The starting design is a 76-residue minibinder whose two helices lie against a mostly helical target, the phage minor structural protein GP20 from Paracoccus (possibly just one domain of it).

Target: MTEEEMQAQIDKLTKAQEAMAAKNDELLSEVKAERAKRREAEAAAEQAARDAEEKATEAAEKAGDVETLRKQLEAKHAKDIEKLTRERDDAAGQLNKLVIDGGIDSALDAAGMAPAFKKMLRLSFAADHQIEIKDGQAFVGGDALAEVVKKWTESDEISGLKAAGQANGSGAPGGGKQISKSLSDMGDAERLALAREGKLKAAQGQ

Starting binder: MSEDEILDEIEELLEQVKQTQIKVTNMVKEIMSGGGNDEGMKLAIELLIQAFKLFARIQQKALRLREELKRRRRRR

This is the structural model for those sequences.
């Protein structure tokens, strides 16, 4: 393939990516707007329910209706328990997500996946697999998470991102090795550039 | 899976496609500015192909979830 043919292919692939990005931005905008509407409606309904409950309690207190007040206090206690139970379950779910995400990330690192793609690869893997937690460990269909991730990274769709991010030190002449290293550290290179610009401030502050 | 959970997953998937596309664009620019030899061009082509496959797969998942959401709204 000639240099002109490779440049033309790069241009074609770049245009295809731009079209996908435009579609992605359109969908993302629509989803964010819909989520904002749903959150607003939910907050309004919750506030209305709290206001109604408060009014009912005040009315029972003014009327001296001990039985109604007792029932309302019992209902409030049950709601408080339910809320605390949901908060506990949410926290447990967040902890499980950290175990799963950490397990996938570690397995992707062990497989030599490019760091720039790691979060995207984690989300892609999670979208296609049912991951379960047992005794603080993650499994996919009874197999250890790390084994399933490793096998998945060897597939034709994913393994190319390993080759792009890693040279075994025996890669192509100079340009190939340097390019592979650059791909592996692309996100870090951007952060390092920003740190270098702030380097004088840090030295002065210390 | 509730409608709110479906929307949350769609947003997460689409946001990650967006962020990773920015990274891929920057990586291709770095490859092309770093010499532009045949090995660099081959690497850029391979990167673009593999990244595009990954983006398409994830975006298709998001579209399927959105279609599921529209289906549930028609029944309600």
């Amino acid at each position: 393939m000639t240099e002109e043919e490779m440049q033309a292919q790069i241009d074609k692939l770049t245009k295809a990516q731009e079209a996908m990005a435009a579609k992605n931005d359109e969908l993302l905008s629509e989803v964010k707007a819909e989520r904002a509407k749903r959150r607003e409606a939910e907050a309004a309904a919750e506030q209305a329910a709290r206001d109604a409950e408060e009014k009912a309690t005040e009315a029972a207190e003014k009327a001296g209706d001990v039985e109604t007040l007792r029932k309302q206090l019992e209902a409030k206690h049950a709601k408080d328990i339910e809320k605390l139970t949901r908060e506990r379950d949410d926290a447990a779910g967040q902890l499980n997500k950290l175990v799963i995400d950490g397990g996938i990330d570690s397995a992707l690192d062990a497989a030599g996946m490019a760091p720039a793609f790691k979060k995207m690869l984690r989300l892609s893997f999670a979208a296609d697999h049912q991951i379960e937690i047992k005794d603080g460990q993650a499994f996919v269909g009874g197999d250890a998470l790390a084994e399933v991730v490793k096998k998945w990274t060897e597939s034709d769709e994913i393994s190319g991102l390993k080759a792009a991010g890693q040279a075994n030190g025996s890669g192509a002449p100079g340009g190939g090795k340097q390019i592979s290293k650059s791909l592996s550290d692309m996100g870090d290179a951007e952060r390092l550039a920003l740190a270098r610009e702030g380097k004088l401030k840090a030295a002065q502050g210390q | 899976m509730s409608e709110d959970e479906i929307l949350d997953e769609i947003e997460e998937l689409l946001e990650q496609v967006k962020q990773t596309q920015i990274k891929v664009t920057n990586m291709v620019k770095e490859i092309m500015s770093g010499g532009g030899n045949d090995e660099g061009m081959k690497l850029a082509i391979e990167l673009l192909i593999q990244a595009f496959k990954l983006f398409a797969r994830i975006q298709q998942k998001a579209l399927r979830l959105r279609e599921e959401l529209k289906r549930r709204r028609r029944r309600r």

Every structure and effect described here is computed, not measured. Target residues are always labelled as such, and all others are the binder's. Each candidate is compared with the incumbent, the best design so far.

## Candidate 1

In helix 1, Q16 touches target K119, M120 and L123, and T20 touches target F117 and M120. In helix 2, I58 meets target M120 and S124. Does binding survive Q16->A/T20->G/I58->L intact?

Prediction: Yes, and it improves, making this the incumbent. A16 and G20 only graze the target, while L58 adds target L123. Smaller side chains may let the leucine settle against this nonpolar patch.

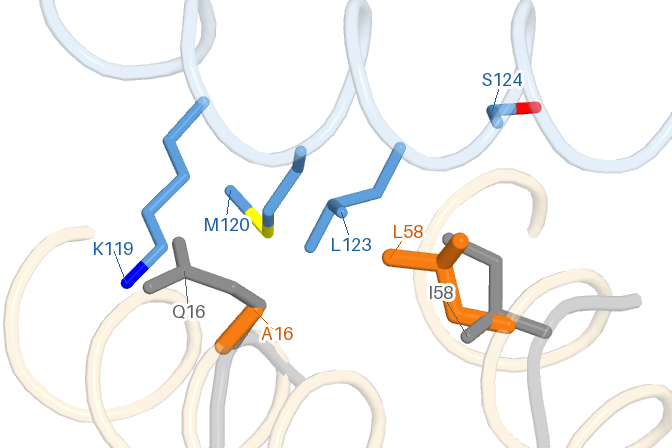
I58->L and Q16->A beside target K119, M120, L123 and S124, with old side chains gray, new ones orange and target residues blue. Dashes in these pictures mark polar contacts in a single prediction; the text counts only contacts that most of the models share.

## Candidate 2

Along helix 2, L48 touches target L13, L54 touches target F117, M120 and L121, and L63 touches target L27. Does L48->I/L54->V/L63->M strengthen binding?

Prediction: No, binding gets weaker. I48 and M63 keep their partners, but V54 retains only target M120. Valine may be too short for this hydrophobic site.

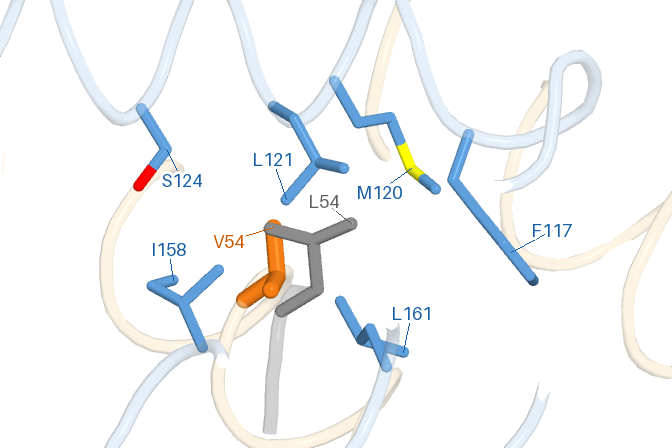
L54->V among target F117, M120, L121 and L161.

## Candidate 3

M27 contacts target A116, M186 and E190, while L48 and L63 rest on target L13 and L27. Does M27->F/L48->F/L63->K do anything to binding at all?

Prediction: Not really, it's neutral. F27 shifts to target S182 and M186, F48 adds target T14 and Q17, and K63 adds target K23. These positions seem to accommodate quite different shapes.

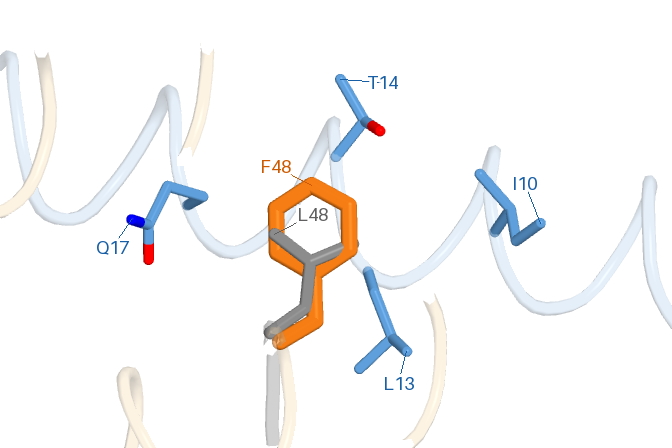
L48->F near target L13, T14 and Q17.

## Candidate 4

D8 forms a salt bridge with target R35, D38 sits by target E3 and M6, and F52 covers target A16, Q17 and M20. Should D8->E/D38->S/F52->N go into affinity maturation?

Prediction: Yes; it seems to boost binding and becomes the incumbent. E8 leans on target R35, S38 removes a negative charge near target E3, and N52 hydrogen-bonds to the backbone of target L13. Reduced repulsion may help, though no substitution is isolated.

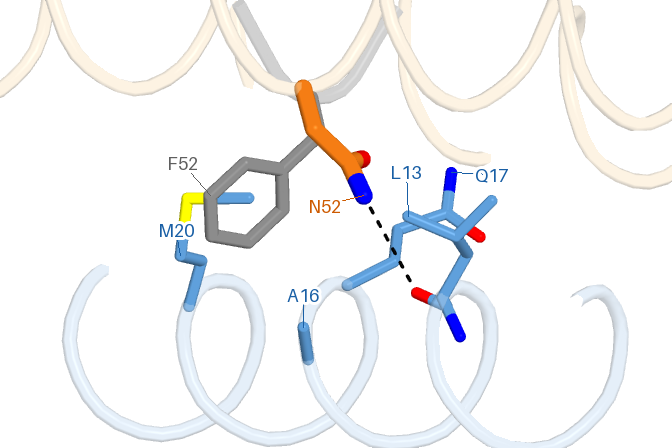
F52->N beside target L13, A16, Q17 and M20.

## Candidate 5

Q19 has no steady partner, K23 brushes target A116, and L54 touches target F117, M120 and L121. Is Q19->E/K23->A/L54->I binding stronger or weaker?

Prediction: Stronger, so the incumbent takes all three. E19 forms a salt bridge with target K119, A23 nestles against target A116 and F117, and I54 switches to target L161. Complementary charge and a closer nonpolar fit plausibly contribute.

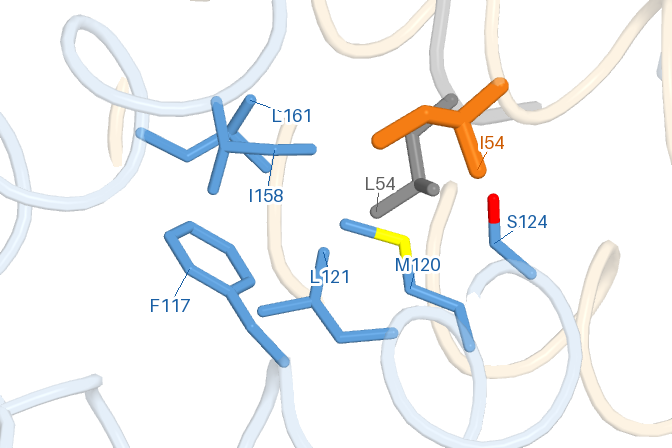
L54->I among target F117, M120, L121 and L161.

## Candidate 6

Q21 and N52 hydrogen-bond to target Q17 and L13 respectively, and R66 pairs with target E30. Does binding survive Q21->I/N52->L/R66->K intact?

Prediction: Yes, intact but unimproved, so the incumbent stays. K66 keeps the salt bridge. I21 and L52 lose their hydrogen bonds, but broader nonpolar contact around target Q17 and M20 may compensate.

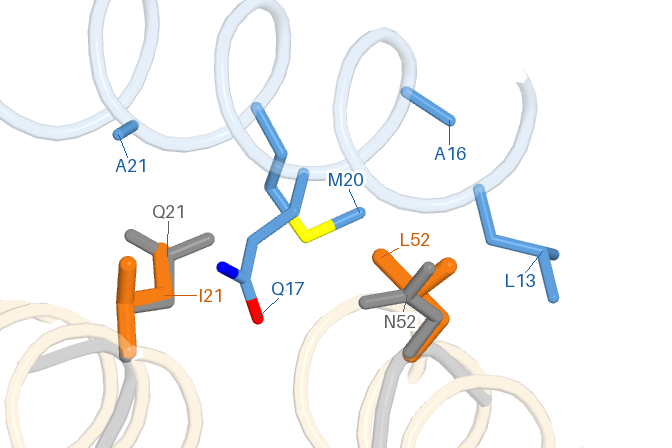
N52->L and Q21->I around target L13, Q17 and M20.

## Candidate 7

In helix 1, L7 touches target E34 and R35, E11 pairs with target R35, and L13 meets target L123. Does L7->V/E11->A/L13->D strengthen binding?

Prediction: No, binding stays about the same. All three lose contact, but E8 gains salt bridges with target R35 and R39, perhaps covering for E11.

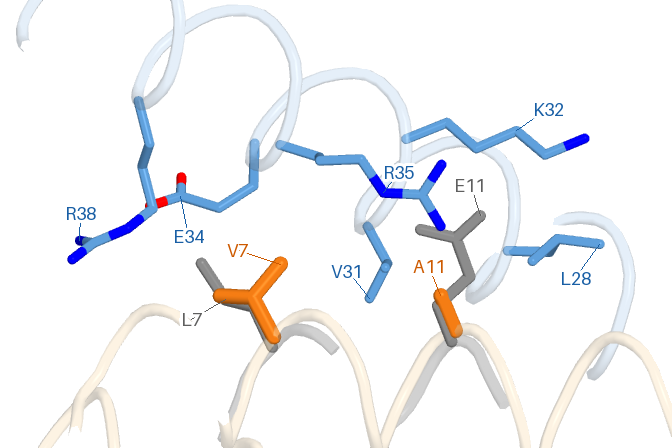
L7->V and E11->A facing target V31, E34 and R35.

## Candidate 8

L14 lies against target N24, L27 and L28, E46 touches target G160, and N52 bonds to the backbone of target L13. Does L14->Q/E46->Y/N52->L affect binding at all?

Prediction: Yes, it weakens it. Q14 keeps the same neighbours, and Y46 hydrogen-bonds to the backbone of target D156 while Q50 loses its bond there. L52 was tolerated earlier, so suspicion falls on that exchange or on placing polar glutamine against leucines.

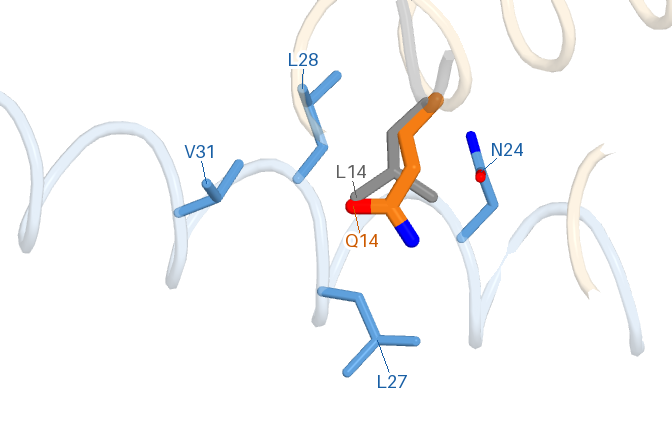
L14->Q against target N24, L27 and L28.

## Candidate 9

A16 touches target K119 and L123, and L43 touches target A163 and A164. Q50 hydrogen-bonds to the backbone of target D156, G160 and L161. Should A16->Q/L43->E/Q50->E go into affinity maturation?

Prediction: No; it seems to undermine binding severely. Q16 keeps its partners, but E43 has no steady contact and E50 loses all three bonds. Glutamate cannot donate hydrogen bonds to backbone carbonyls, and nearby target E157 probably repels it.

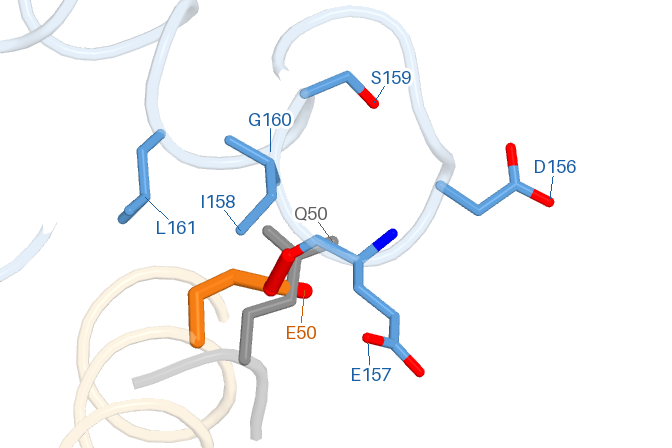
Q50->E beside target D156, E157, G160 and L161.

## Candidate 10

In helix 2, K42 skims target M6, L58 contacts target M120, L123 and S124, and Q59 hydrogen-bonds to target M20 and N24. Is K42->M/L58->E/Q59->E binding stronger or weaker?

Prediction: Much weaker. M42 rests on target M6, but E58 withdraws from target M120 and L123, and E59 loses the bond to the backbone of target M20. Putting charge on a hydrophobic patch is a likely cost.

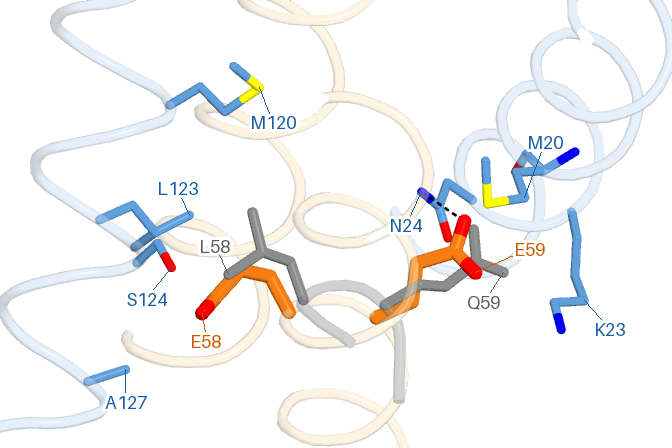
Q59->E and L58->E with target M20, N24, M120 and L123.

## Candidate 11

Q21 and N52 both contact target Q17, while K61 only brushes target A127. Does binding survive Q21->N/N52->F/K61->L intact?

Prediction: Yes, essentially unchanged. N21 hydrogen-bonds to target Q17, F52 trades its hydrogen bond for contact with target A16, and L61 remains peripheral. Restoring phenylalanine without evident cost suggests that N52 is not essential.

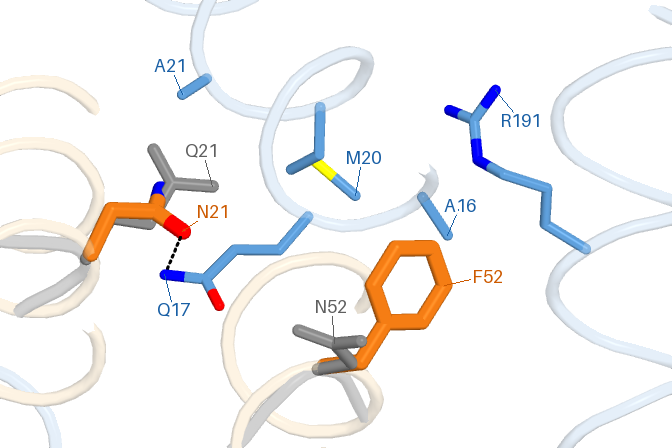
N52->F and Q21->N near target A16, Q17 and M20, with the old binder laid onto the new pose.

## Candidate 12

I49 touches target L13, Q50 bonds to the backbone around target G160, and R57 pairs with target D128 and E157. Does I49->E/Q50->S/R57->K strengthen binding?

Prediction: No, binding holds about level. E49 still reaches target L13, S50 hydrogen-bonds to the backbone of target E157 and G160, and K57 keeps both salt bridges. Unlike glutamate, serine remains a donor, which may explain its tolerance at 50.

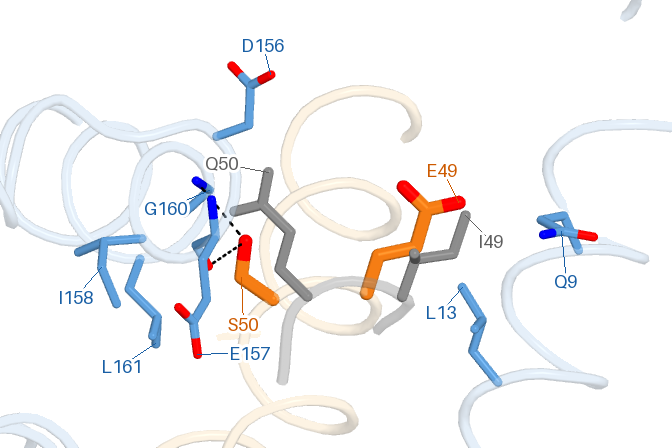
Q50->S and I49->E with target L13, E157, G160 and L161.

## Candidate 13

L7 touches target E34 and R35, A23 touches target A116 and F117, and L48 touches target I10 and L13. Does L7->F/A23->T/L48->I change binding at all?

Prediction: Not really. F7 adds target V31 and R38, T23 keeps its partners, and I48 loses target I10. This tolerance of I48 strengthens the suspicion against V54 in candidate 2.

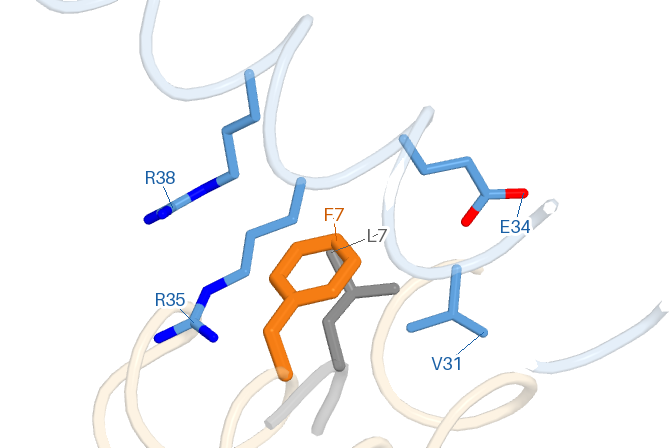
L7->F beside target V31, E34, R35 and R38.

## Candidate 14

S38 grazes target E3 and M6, L58 contacts target M120, L123 and S124, and R73 pairs with target E34. Should S38->G/L58->I/R73->M go into affinity maturation?

Prediction: No; it seems to undermine binding. G38 remains marginal, I58 gives up target L123, and M73 forfeits the salt bridge. Either loss could matter, and the first mirrors the gain in candidate 1.

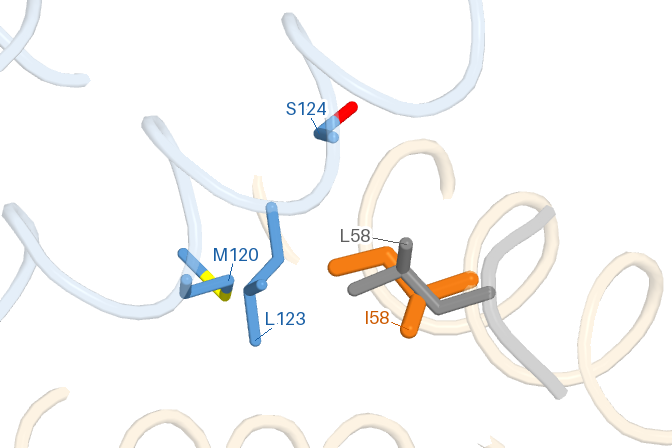
L58->I against target M120, L123 and S124.

## Candidate 15

I45 meets target M6, Q9 and I10, A51 brushes target L161, and L58 sits on target M120, L123 and S124. Is I45->M/A51->L/L58->F binding stronger or weaker?

Prediction: Weaker. M45 adds target M1, L51 adds target F117, and F58 keeps its partners. The extra bulk may shift the binder, since A23, M27 and L43 all lose contacts.

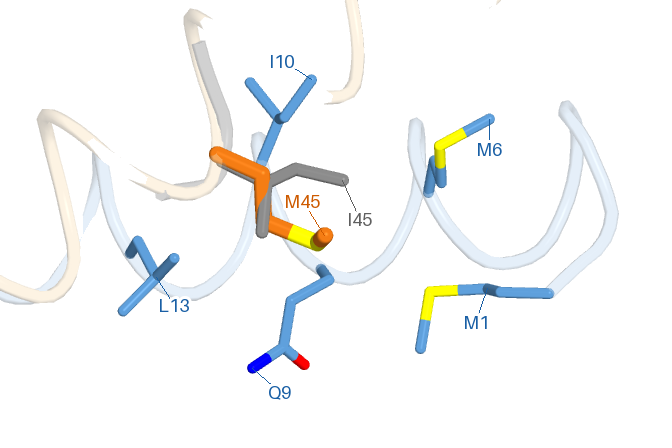
I45->M near target M1, M6, Q9 and I10, with the old binder laid onto the new pose.

## Candidate 16

E8 leans on target R35, Q21 bonds to target Q17, and M41 touches target E3, M6 and I10. Does binding survive E8->D/Q21->E/M41->I intact?

Prediction: Yes, with no real change. D8 forms a salt bridge with target R35, E21 loses the hydrogen bond, and I41 retains target M6 and I10. Either acid seems to serve at 8.

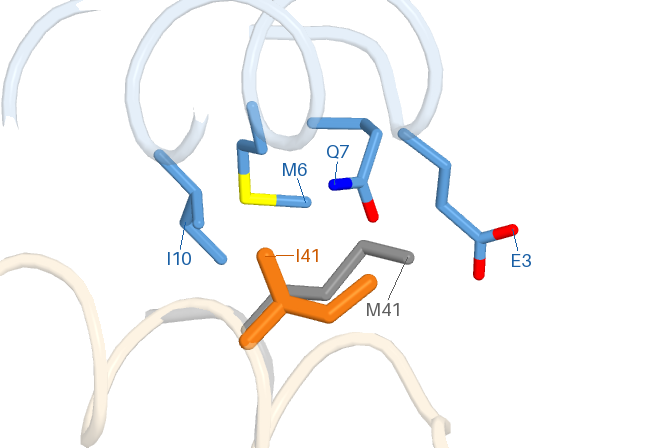
M41->I beside target E3, M6 and I10.

## Candidate 17

E11 pairs with target R35, E46 touches target G160, and F55 contacts target Q17, M20 and M120. Does E11->V/E46->D/F55->Y strengthen binding?

Prediction: No, binding stays about the same. Y55 keeps its partners and D46 recedes. V11 cannot form the salt bridge, but E8 again takes it up, suggesting that the two glutamates are partly redundant.

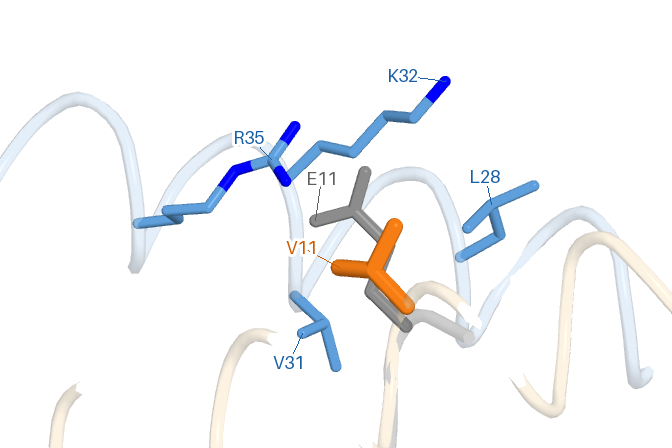
E11->V facing target K32 and R35.

## What this target wants

The best design is candidate 5, which carries Q16->A/T20->G/I58->L, D8->E/D38->S/F52->N and Q19->E/K23->A/L54->I. It is predicted to bind far better than the start, with a confidently modelled interface.

Final binder: MSEDEILEEIEELLEAVKEGQIAVTNMVKEIMSGGGNSEGMKLAIELLIQANKIFARLQQKALRLREELKRRRRRR

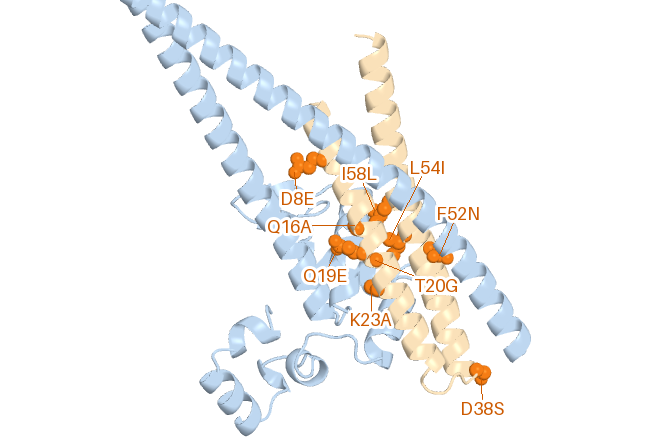
The whole final complex, target pale blue and binder pale orange, with side chains that differ from the start as orange spheres.

Because substitutions always come in groups, single-position preferences are inferences. The predictions favor a well-fitted hydrophobic centre: leucine at 58 against target M120 and L123, isoleucine at 54 against target L161, an aromatic ring at 55, and small residues at 16, 20 and 23. They also favor keeping leucines at 14 and 43 and uncharged hydrogen-bond donors at 50 and 59.

Around that centre, they favor complementary charges: an acid at 19 for target K119, one at 8 or 11 for target R35, and bases at 57, 66 and 73 for the target's acids. Positions 7, 21, 48 and 52 appear forgiving.

Avoid valine at 54, an acid at 38, and added bulk at 45, 51 and 58 together. Above all, the predictions argue against glutamate at 43, 50, 58 and 59, where it displaces nonpolar contacts or hydrogen bonds to the target's backbone.